Target, a Pseudomonas serine/threonine protein kinase (possibly a single domain): MNSIELAKRLLEEGCNPSKYAIGSRGGASDAFYLSRRGAQWQVCYTERGQDLQPIYISDSESQACDFFFQYIMAMRHDHCVGFFKSKGNAVALDHELRELGVLSWSDQIPYGGEHDPRYRVFVTGKEIFVAREALGVVPRRDTGA

Starting design, a 79-residue minibinder: QEEEEELYRRALALLARAAEGGKREGESDSEFDRRVETAAVAALRRIVDAGELTEEEKEAVRELFASSDRYYRLYEVLQ

A model of the two together, with the target as the first chain:
Amino acid sequence: MNSIELAKRLLEEGCNPSKYAIGSRGGASDAFYLSRRGAQWQVCYTERGQDLQPIYISDSESQACDFFFQYIMAMRHDHCVGFFKSKGNAVALDHELRELGVLSWSDQIPYGGEHDPRYRVFVTGKEIFVAREALGVVPRRDTGA
Amino acid sequence: QEEEEELYRRALALLARAAEGGKREGESDSEFDRRVETAAVAALRRIVDAGELTEEEKEAVRELFASSDRYYRLYEVLQ
Repeated sequence: MNSIELAKRLLEEGCNPSKYAIGSRGGASDAFYLSRRGAQWQVCYTERGQDLQPIYISDSESQACDFFFQYIMAMRHDHCVGFFKSKGNAVALDHELRELGVLSWSDQIPYGGEHDPRYRVFVTGKEIFVAREALGVVPRRDTGA
Repeated sequence: QEEEEELYRRALALLARAAEGGKREGESDSEFDRRVETAAVAALRRIVDAGELTEEEKEAVRELFASSDRYYRLYEVLQ
């Protein structure tokens, strides 16, 4: 496949676009990056504005795109569908998703410090499409605003 | 779909532009991450304040940043 088709297919497969970038080097930070350098296509990880050693190099766009597709598809792609101050709201959303047959998981982040956390609810891969259809606007927020 | 790809690319480019040049001499990872976050927050606020995003576009960008391992604080700029 070519790089235009690659970008479309990754989104269609429920990949998280924050995990990867395709095109010019300046299109990503902290992501896997497919870029063209002269006659070569390279796959590398960009961390804090710097490319690490390439993990794949090819003169063929098709080979590089096929490699990148498989590489990104092998990763876990989580999508936040709930972002709450209230743990109870996160538990309620998890229950709602479970009733729909959608697997979910949750975390707690020290957003405003250890005494001001946030509770996030995630779905994985193509489950994002099911969640958007069922929930409407994601991520869901605390009610009562 | 092409508009969705472009929107994600533009939003992620805020982080990439802020990260340009990498860490400065003597800068720790923490200092770099804070500098990038600060610059990206400022850039996103200017875009929001200028009215350059529809509510639908804000929704998509919220979803993207809420999922982030490092930059989920950008989510709150769009509230």

The site combined a patch around target Leu11 and Pro17, an exposed loop bearing Arg48, and a largely nonpolar surface formed by Cys80, Phe83, Ile109 and Tyr111, next to Arg120. The binder's first helix lay along the Leu11 patch, its second met Arg48, and its third and fourth covered the nonpolar surface. All structures were modelled, and every statement about binding was a computed prediction rather than a measurement.

The first mutant changed binder glutamate 2 to leucine and tyrosine 8 to valine, and its predicted effect on binding was favorable. In the first helix, Glu2 had only grazed target Lys8, and Leu2 made no stable contact. Val8 kept the tyrosine's contact with target Pro17 but no longer reached Leu11. The contacts did not explain the gain, and both mutations were carried forward.

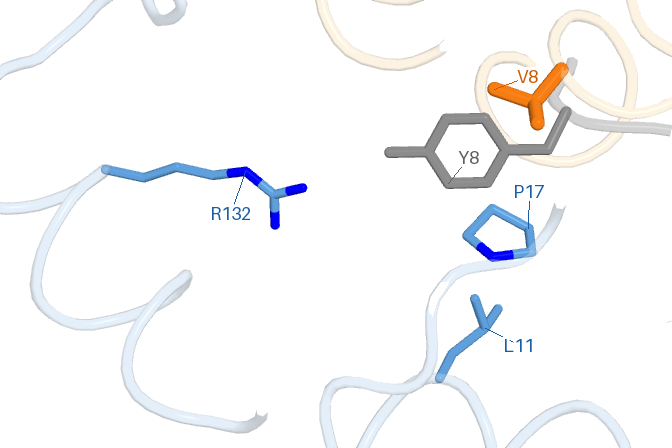
Tyrosine 8 to valine near target Leu11, Pro17 and Arg132, with the old side chain in gray, the new one in orange and target residues in blue. Throughout, dashed lines are the polar contacts of just the one model drawn; some don't hold up in repeat predictions, and the text doesn't count them.

The model suggested that aspartate 29 to glutamine with alanine 66 to aspartate severely hindered recognition of the target. No reliable bound arrangement emerged. Binder Asp29 had formed a salt bridge with target Arg48, while Ala66, in the third helix, had rested against target Cys80 and Phe83. Burying a carboxylate in that nonpolar spot was plausibly costly, although the two mutations were not separated.

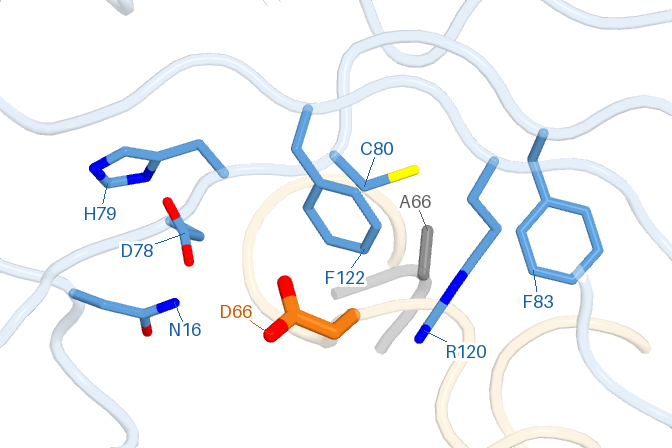
Alanine 66 to aspartate, overlaid on the earlier pose, near target Cys80, Phe83 and Arg120.

Alanine 16 to isoleucine with alanine 66 to glycine was predicted to impair binding greatly. Binder Ile16 pressed against target Gly26 and Gly27, in a loop that alanine had only brushed. Gly66 retained the backbone hydrogen bond to target Arg120 but lost the contacts with Cys80 and Phe83. Crowding at the loop, the missing methyl group or glycine's weak helix propensity could each have contributed.

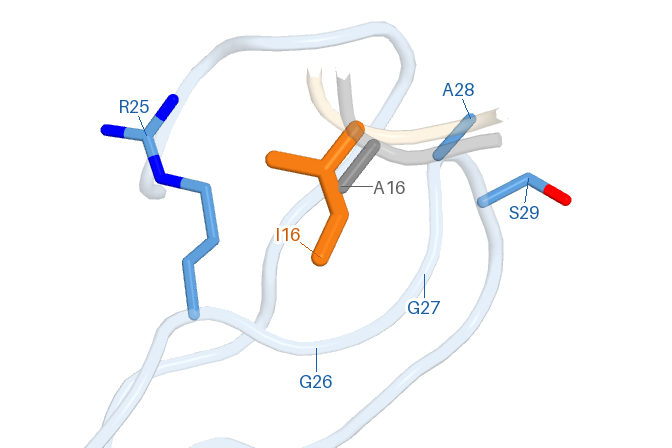
Alanine 16 to isoleucine beside the target loop from Arg25 to Ser29.

The binder was next altered by phenylalanine 32 to proline, and its modelled grip loosened sharply. Phe32 had lain against target Arg48, whereas Pro32 had no lasting contact. Proline also lacks a backbone amide hydrogen and may have distorted the second helix.

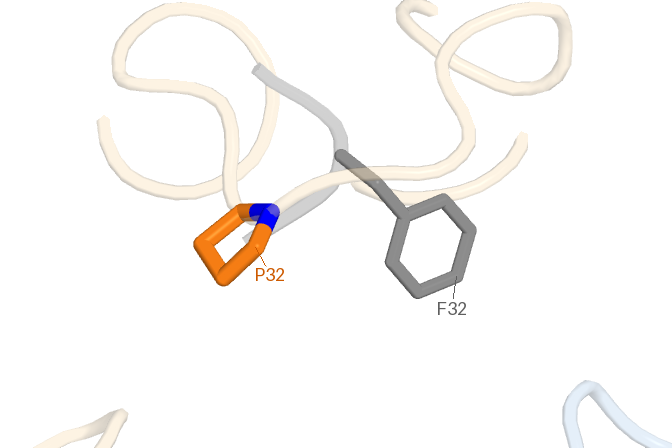
Phenylalanine 32 to proline, with the earlier binder overlaid on the new pose.

When glycine 21 to serine was introduced into the best design so far, predicted binding declined steeply. Neither residue made stable contact with the target from this binder loop, yet packing against target Leu11 and Phe83 was lost elsewhere. The effect was presumably indirect, perhaps because the loop needed a backbone conformation favored by glycine.

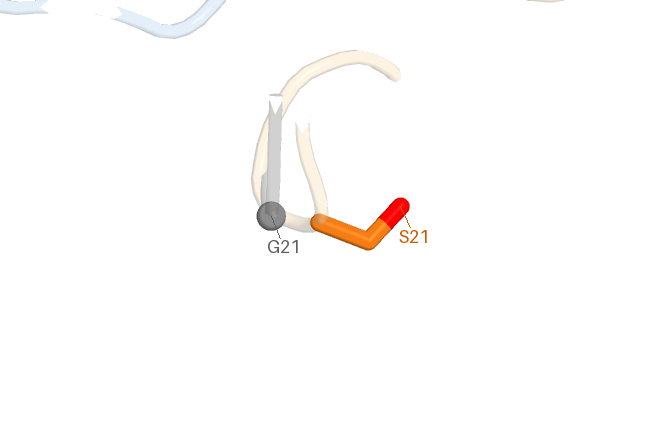
Glycine 21 to serine in the binder.

With glutamate 59 to lysine and tyrosine 72 to alanine, the computed association deteriorated badly. The complex could not be placed with confidence. Binder Glu59 had touched target Val137, and Tyr72, in the fourth helix, had lain against target Ile109 and Tyr111. Alanine could not fill the space of that ring, and lysine brought positive charge toward a region containing target Arg132 and Arg141, so either could have been responsible.

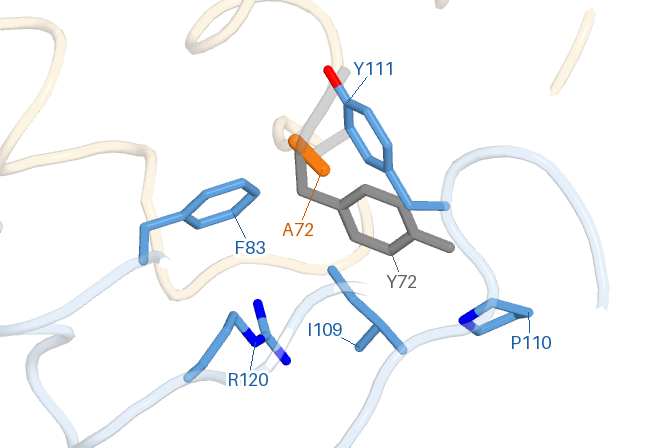
Tyrosine 72 to alanine, overlaid on the earlier pose, near target Phe83, Ile109 and Tyr111.

The predicted effect of serine 68 to arginine with glutamate 76 to aspartate was unfavorable. Binder Arg68, in the loop before the fourth helix, kept the backbone hydrogen bond to target Arg120 and added bonds to the backbone of Ser18 and Ser29. Asp76 preserved the glutamate's contacts with target Tyr111. The contacts left the decline unexplained, but showed that extra hydrogen bonds did not guarantee a better prediction.

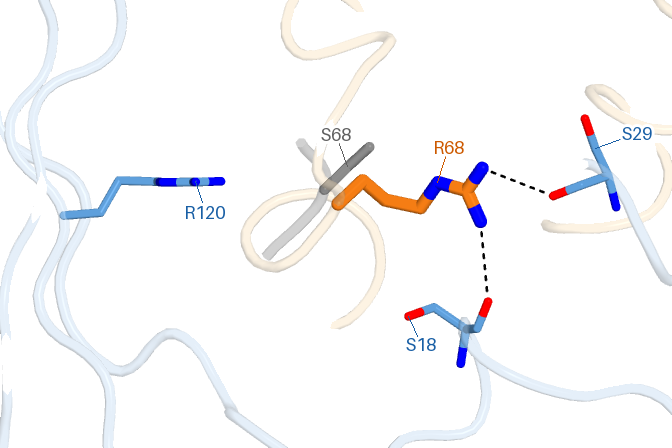
Serine 68 to arginine among target Ser18, Ser29 and Arg120.

Modelling indicated that glutamate 5 to tyrosine with leucine 15 to valine enhanced recognition. Binder Glu5 had leaned on target Leu11, whereas Tyr5 settled against Pro17 and Tyr20 and hydrogen-bonded to the backbone of Ile22. Position 15 made no consistent contact before or after. Nearby, binder Leu2 now reached target Ala7, and binder Arg9 reached Ala21. A ring with a polar tip seemed suited to this mix of nonpolar side chains and exposed backbone, though the tyrosine was not tested alone. Both mutations were kept.

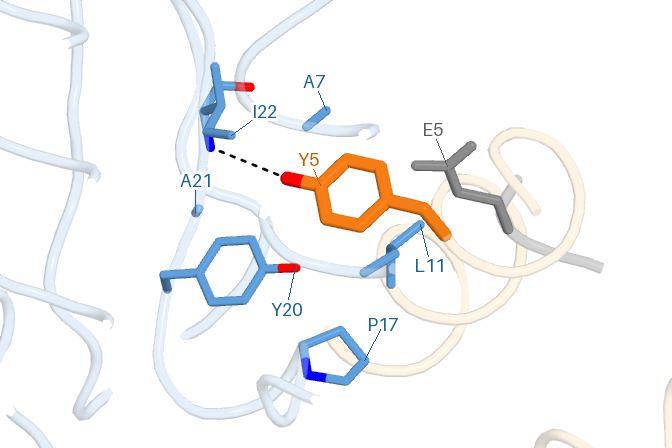
Glutamate 5 to tyrosine near target Leu11, Pro17, Tyr20 and Ile22.

Aspartate 29 to leucine probably improved binding, according to the model. Binder Leu29 gave up the salt bridge to target Arg48 but still lay against that side chain. Binder Ala19 also came into contact with Arg48, and binder Arg70 gained a salt bridge with target Glu47. With binder Asp33 still pairing with the arginine's charge, a nonpolar neighbor for its aliphatic stem may have been worth more than a second carboxylate. The mutation was carried forward.

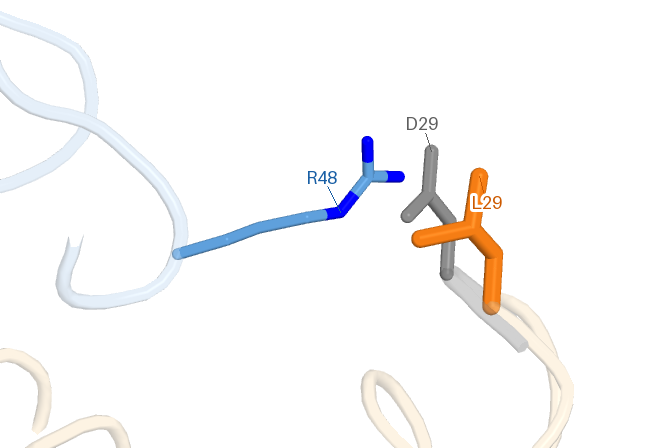
Aspartate 29 to leucine beside target Arg48.

Serine 68 to threonine and arginine 70 to leucine together greatly loosened the predicted grip. No dependable complex was obtained. Binder Arg70 had formed salt bridges with target Asp30 and Glu47, which leucine could not replace. Threonine's branch might also have disturbed the loop, where the Ser68 backbone had bonded to target Arg120.

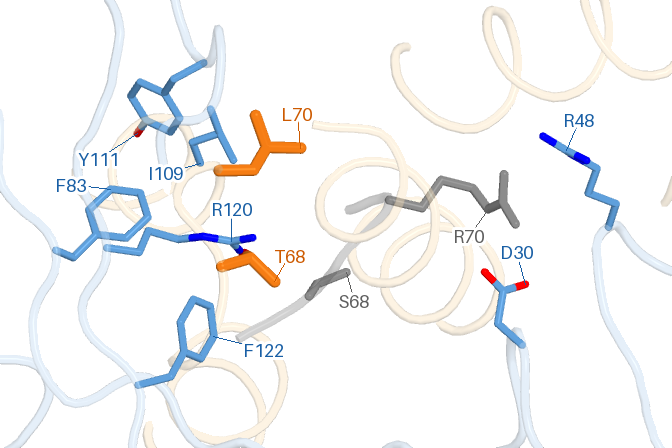
Serine 68 to threonine and arginine 70 to leucine, overlaid on the earlier pose, near target Asp30, Arg48 and Arg120.

When alanine 66 to valine was introduced, predicted binding held about steady. Binder Val66 kept the contacts with target Cys80, Phe83 and Arg120 and also reached Pro139. The spot apparently accepted a slightly larger nonpolar group without rewarding it, and alanine was retained.

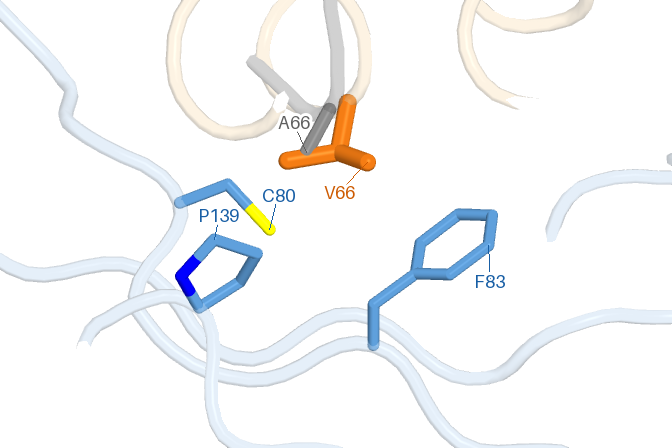
Alanine 66 to valine among target Cys80, Phe83 and Pro139.

With arginine 9 to glutamine, the modelled association seemed to deteriorate. From the first helix, binder Arg9 had hydrogen-bonded to the backbone of target Pro17, Tyr20 and Gly27 and lain against Ala21 and Gly27. Gln9 kept only the bond to Tyr20, suggesting that it engaged too little of this stretch.

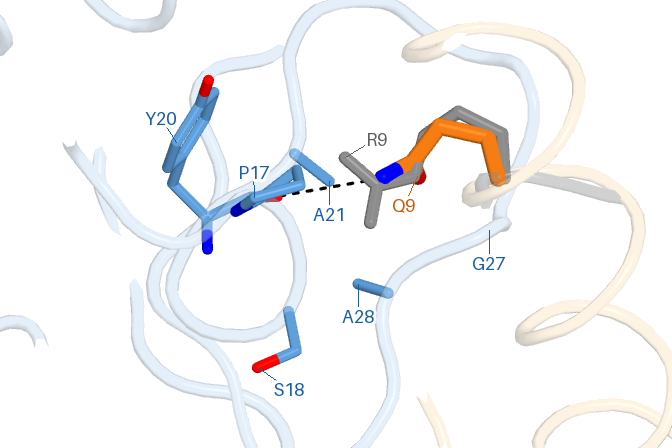
Arginine 9 to glutamine near target Pro17, Tyr20, Ala21 and Gly27.

The computed effect of arginine 9 to histidine with phenylalanine 32 to leucine was roughly neutral. Binder His9 lost target Gly27 but preserved the backbone bonds to Pro17 and Tyr20 and the contact with Ala21. Leu32 lay against target Arg48 as phenylalanine had. Arginine and an aromatic ring thus appeared replaceable at these respective positions, at least in combination. Neither mutation was adopted.

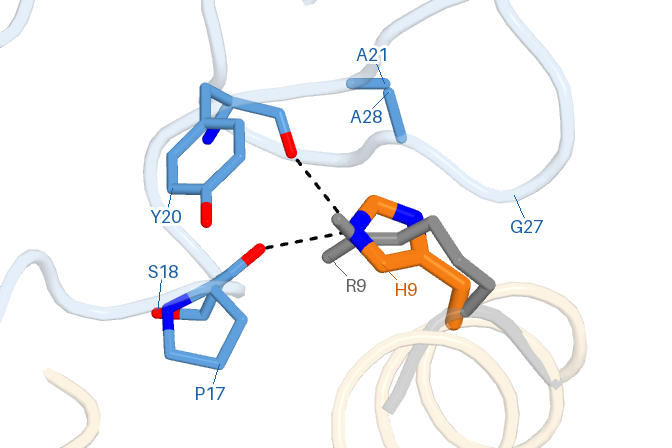
Arginine 9 to histidine near target Pro17, Tyr20, Ala21 and Gly27.

The model suggested that alanine 19 to threonine strongly hindered recognition. Binder Thr19 touched target Gly49 as well as Arg48, but binder Arg9 lost its backbone bonds to target Pro17 and Tyr20. The branched side chain may have been too large for the gap, shifting the first helix.

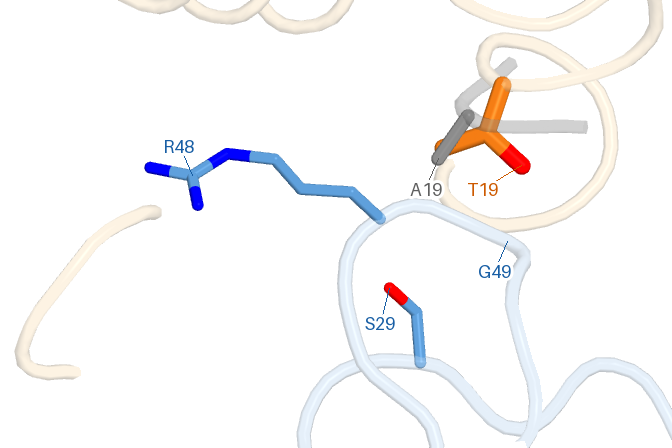
Alanine 19 to threonine near target Ser29, Arg48 and Gly49.

Tyrosine 72 to valine with arginine 73 to leucine was expected to impair binding severely. The model found no convincing way to seat the binder. Its Tyr72 had covered target Ile109 and Tyr111, and its Arg73 had lain along Tyr111 and bonded to that residue's backbone. The shorter, nonpolar replacements presumably could not reproduce this fit. Both mutants that removed Tyr72 fared badly, although each carried a second mutation.

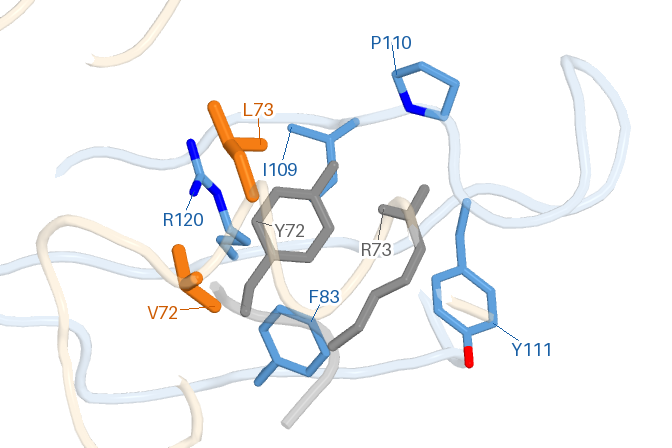
Tyrosine 72 to valine and arginine 73 to leucine near target Ile109, Pro110 and Tyr111.

The binder was then altered by arginine 9 to valine and aspartate 33 to glutamate, and its predicted grip became much looser. Binder Glu33 maintained the salt bridge with target Arg48, whereas Val9 touched only target Gly27 and made no hydrogen bonds. This fitted a need for hydrogen-bond donors at position 9, though a cost from the longer glutamate could not be excluded.

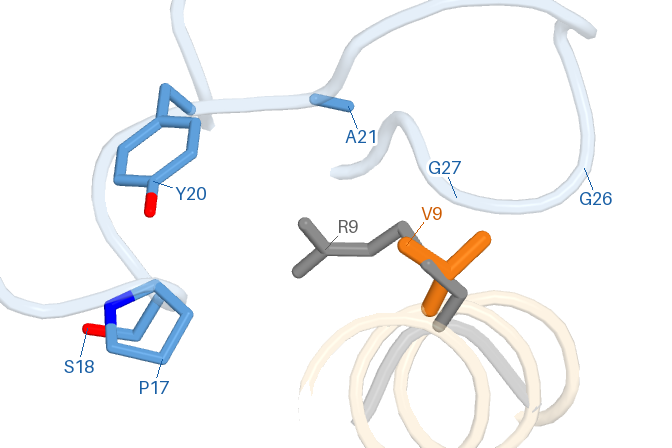
Arginine 9 to valine near target Pro17, Tyr20 and Gly27.

When leucine 2 to glutamate was introduced, restoring the starting residue, predicted binding fell sharply. Binder Leu2 had rested on target Ala7 and Lys8, while Glu2 made no persistent contact despite the nearby lysine's charge. In this background, nonpolar packing apparently helped to hold the start of the first helix.

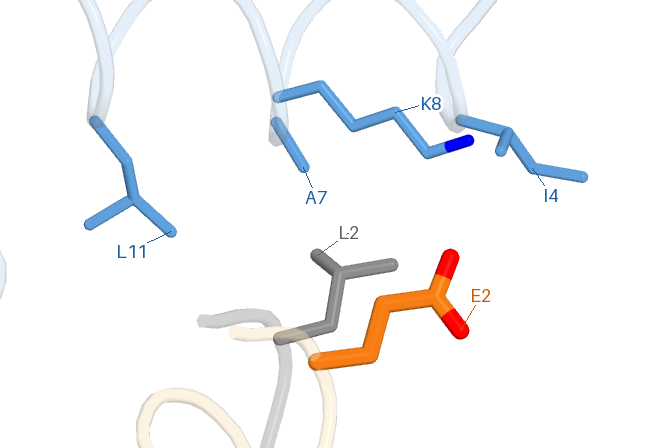
Leucine 2 to glutamate near target Ile4, Ala7, Lys8 and Leu11.

The best design overall combined glutamate 2 to leucine, glutamate 5 to tyrosine, tyrosine 8 to valine, leucine 15 to valine and aspartate 29 to leucine. It was predicted to bind far better than the starting design, with a confidently modelled interface.

Final design: QLEEYELVRRALALVARAAEGGKREGESLSEFDRRVETAAVAALRRIVDAGELTEEEKEAVRELFASSDRYYRLYEVLQ

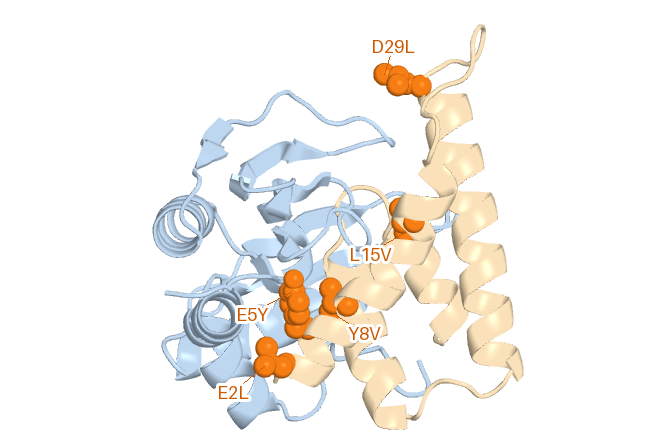
The final complex, with the target in pale blue, the binder in pale orange and side chains that differ from the start as orange spheres.

Along the first helix, the predictions favored leucine at binder position 2 against target Ala7 and Lys8, and tyrosine at 5 against target Pro17 and Tyr20, the latter gained in a paired mutation. Position 9 did best with arginine or histidine bonding to the backbone of target Pro17 and Tyr20. Around target Arg48, they favored nonpolar residues at binder positions 29 and 32, alanine at 19 and a retained Asp33.

Across the rest of the site, they favored alanine or valine at binder position 66 against target Cys80 and Phe83. Paired mutations also argued for keeping binder Arg70 near target Asp30 and Glu47, and binder Tyr72 and Arg73 against target Tyr111. The changes to avoid were glutamate at binder position 2, threonine at 19, serine in place of Gly21 and proline in the second helix. Less certainly, the predictions also disfavored bulk at 16, valine at 9, aspartate or glycine at 66, and replacement of Ser68.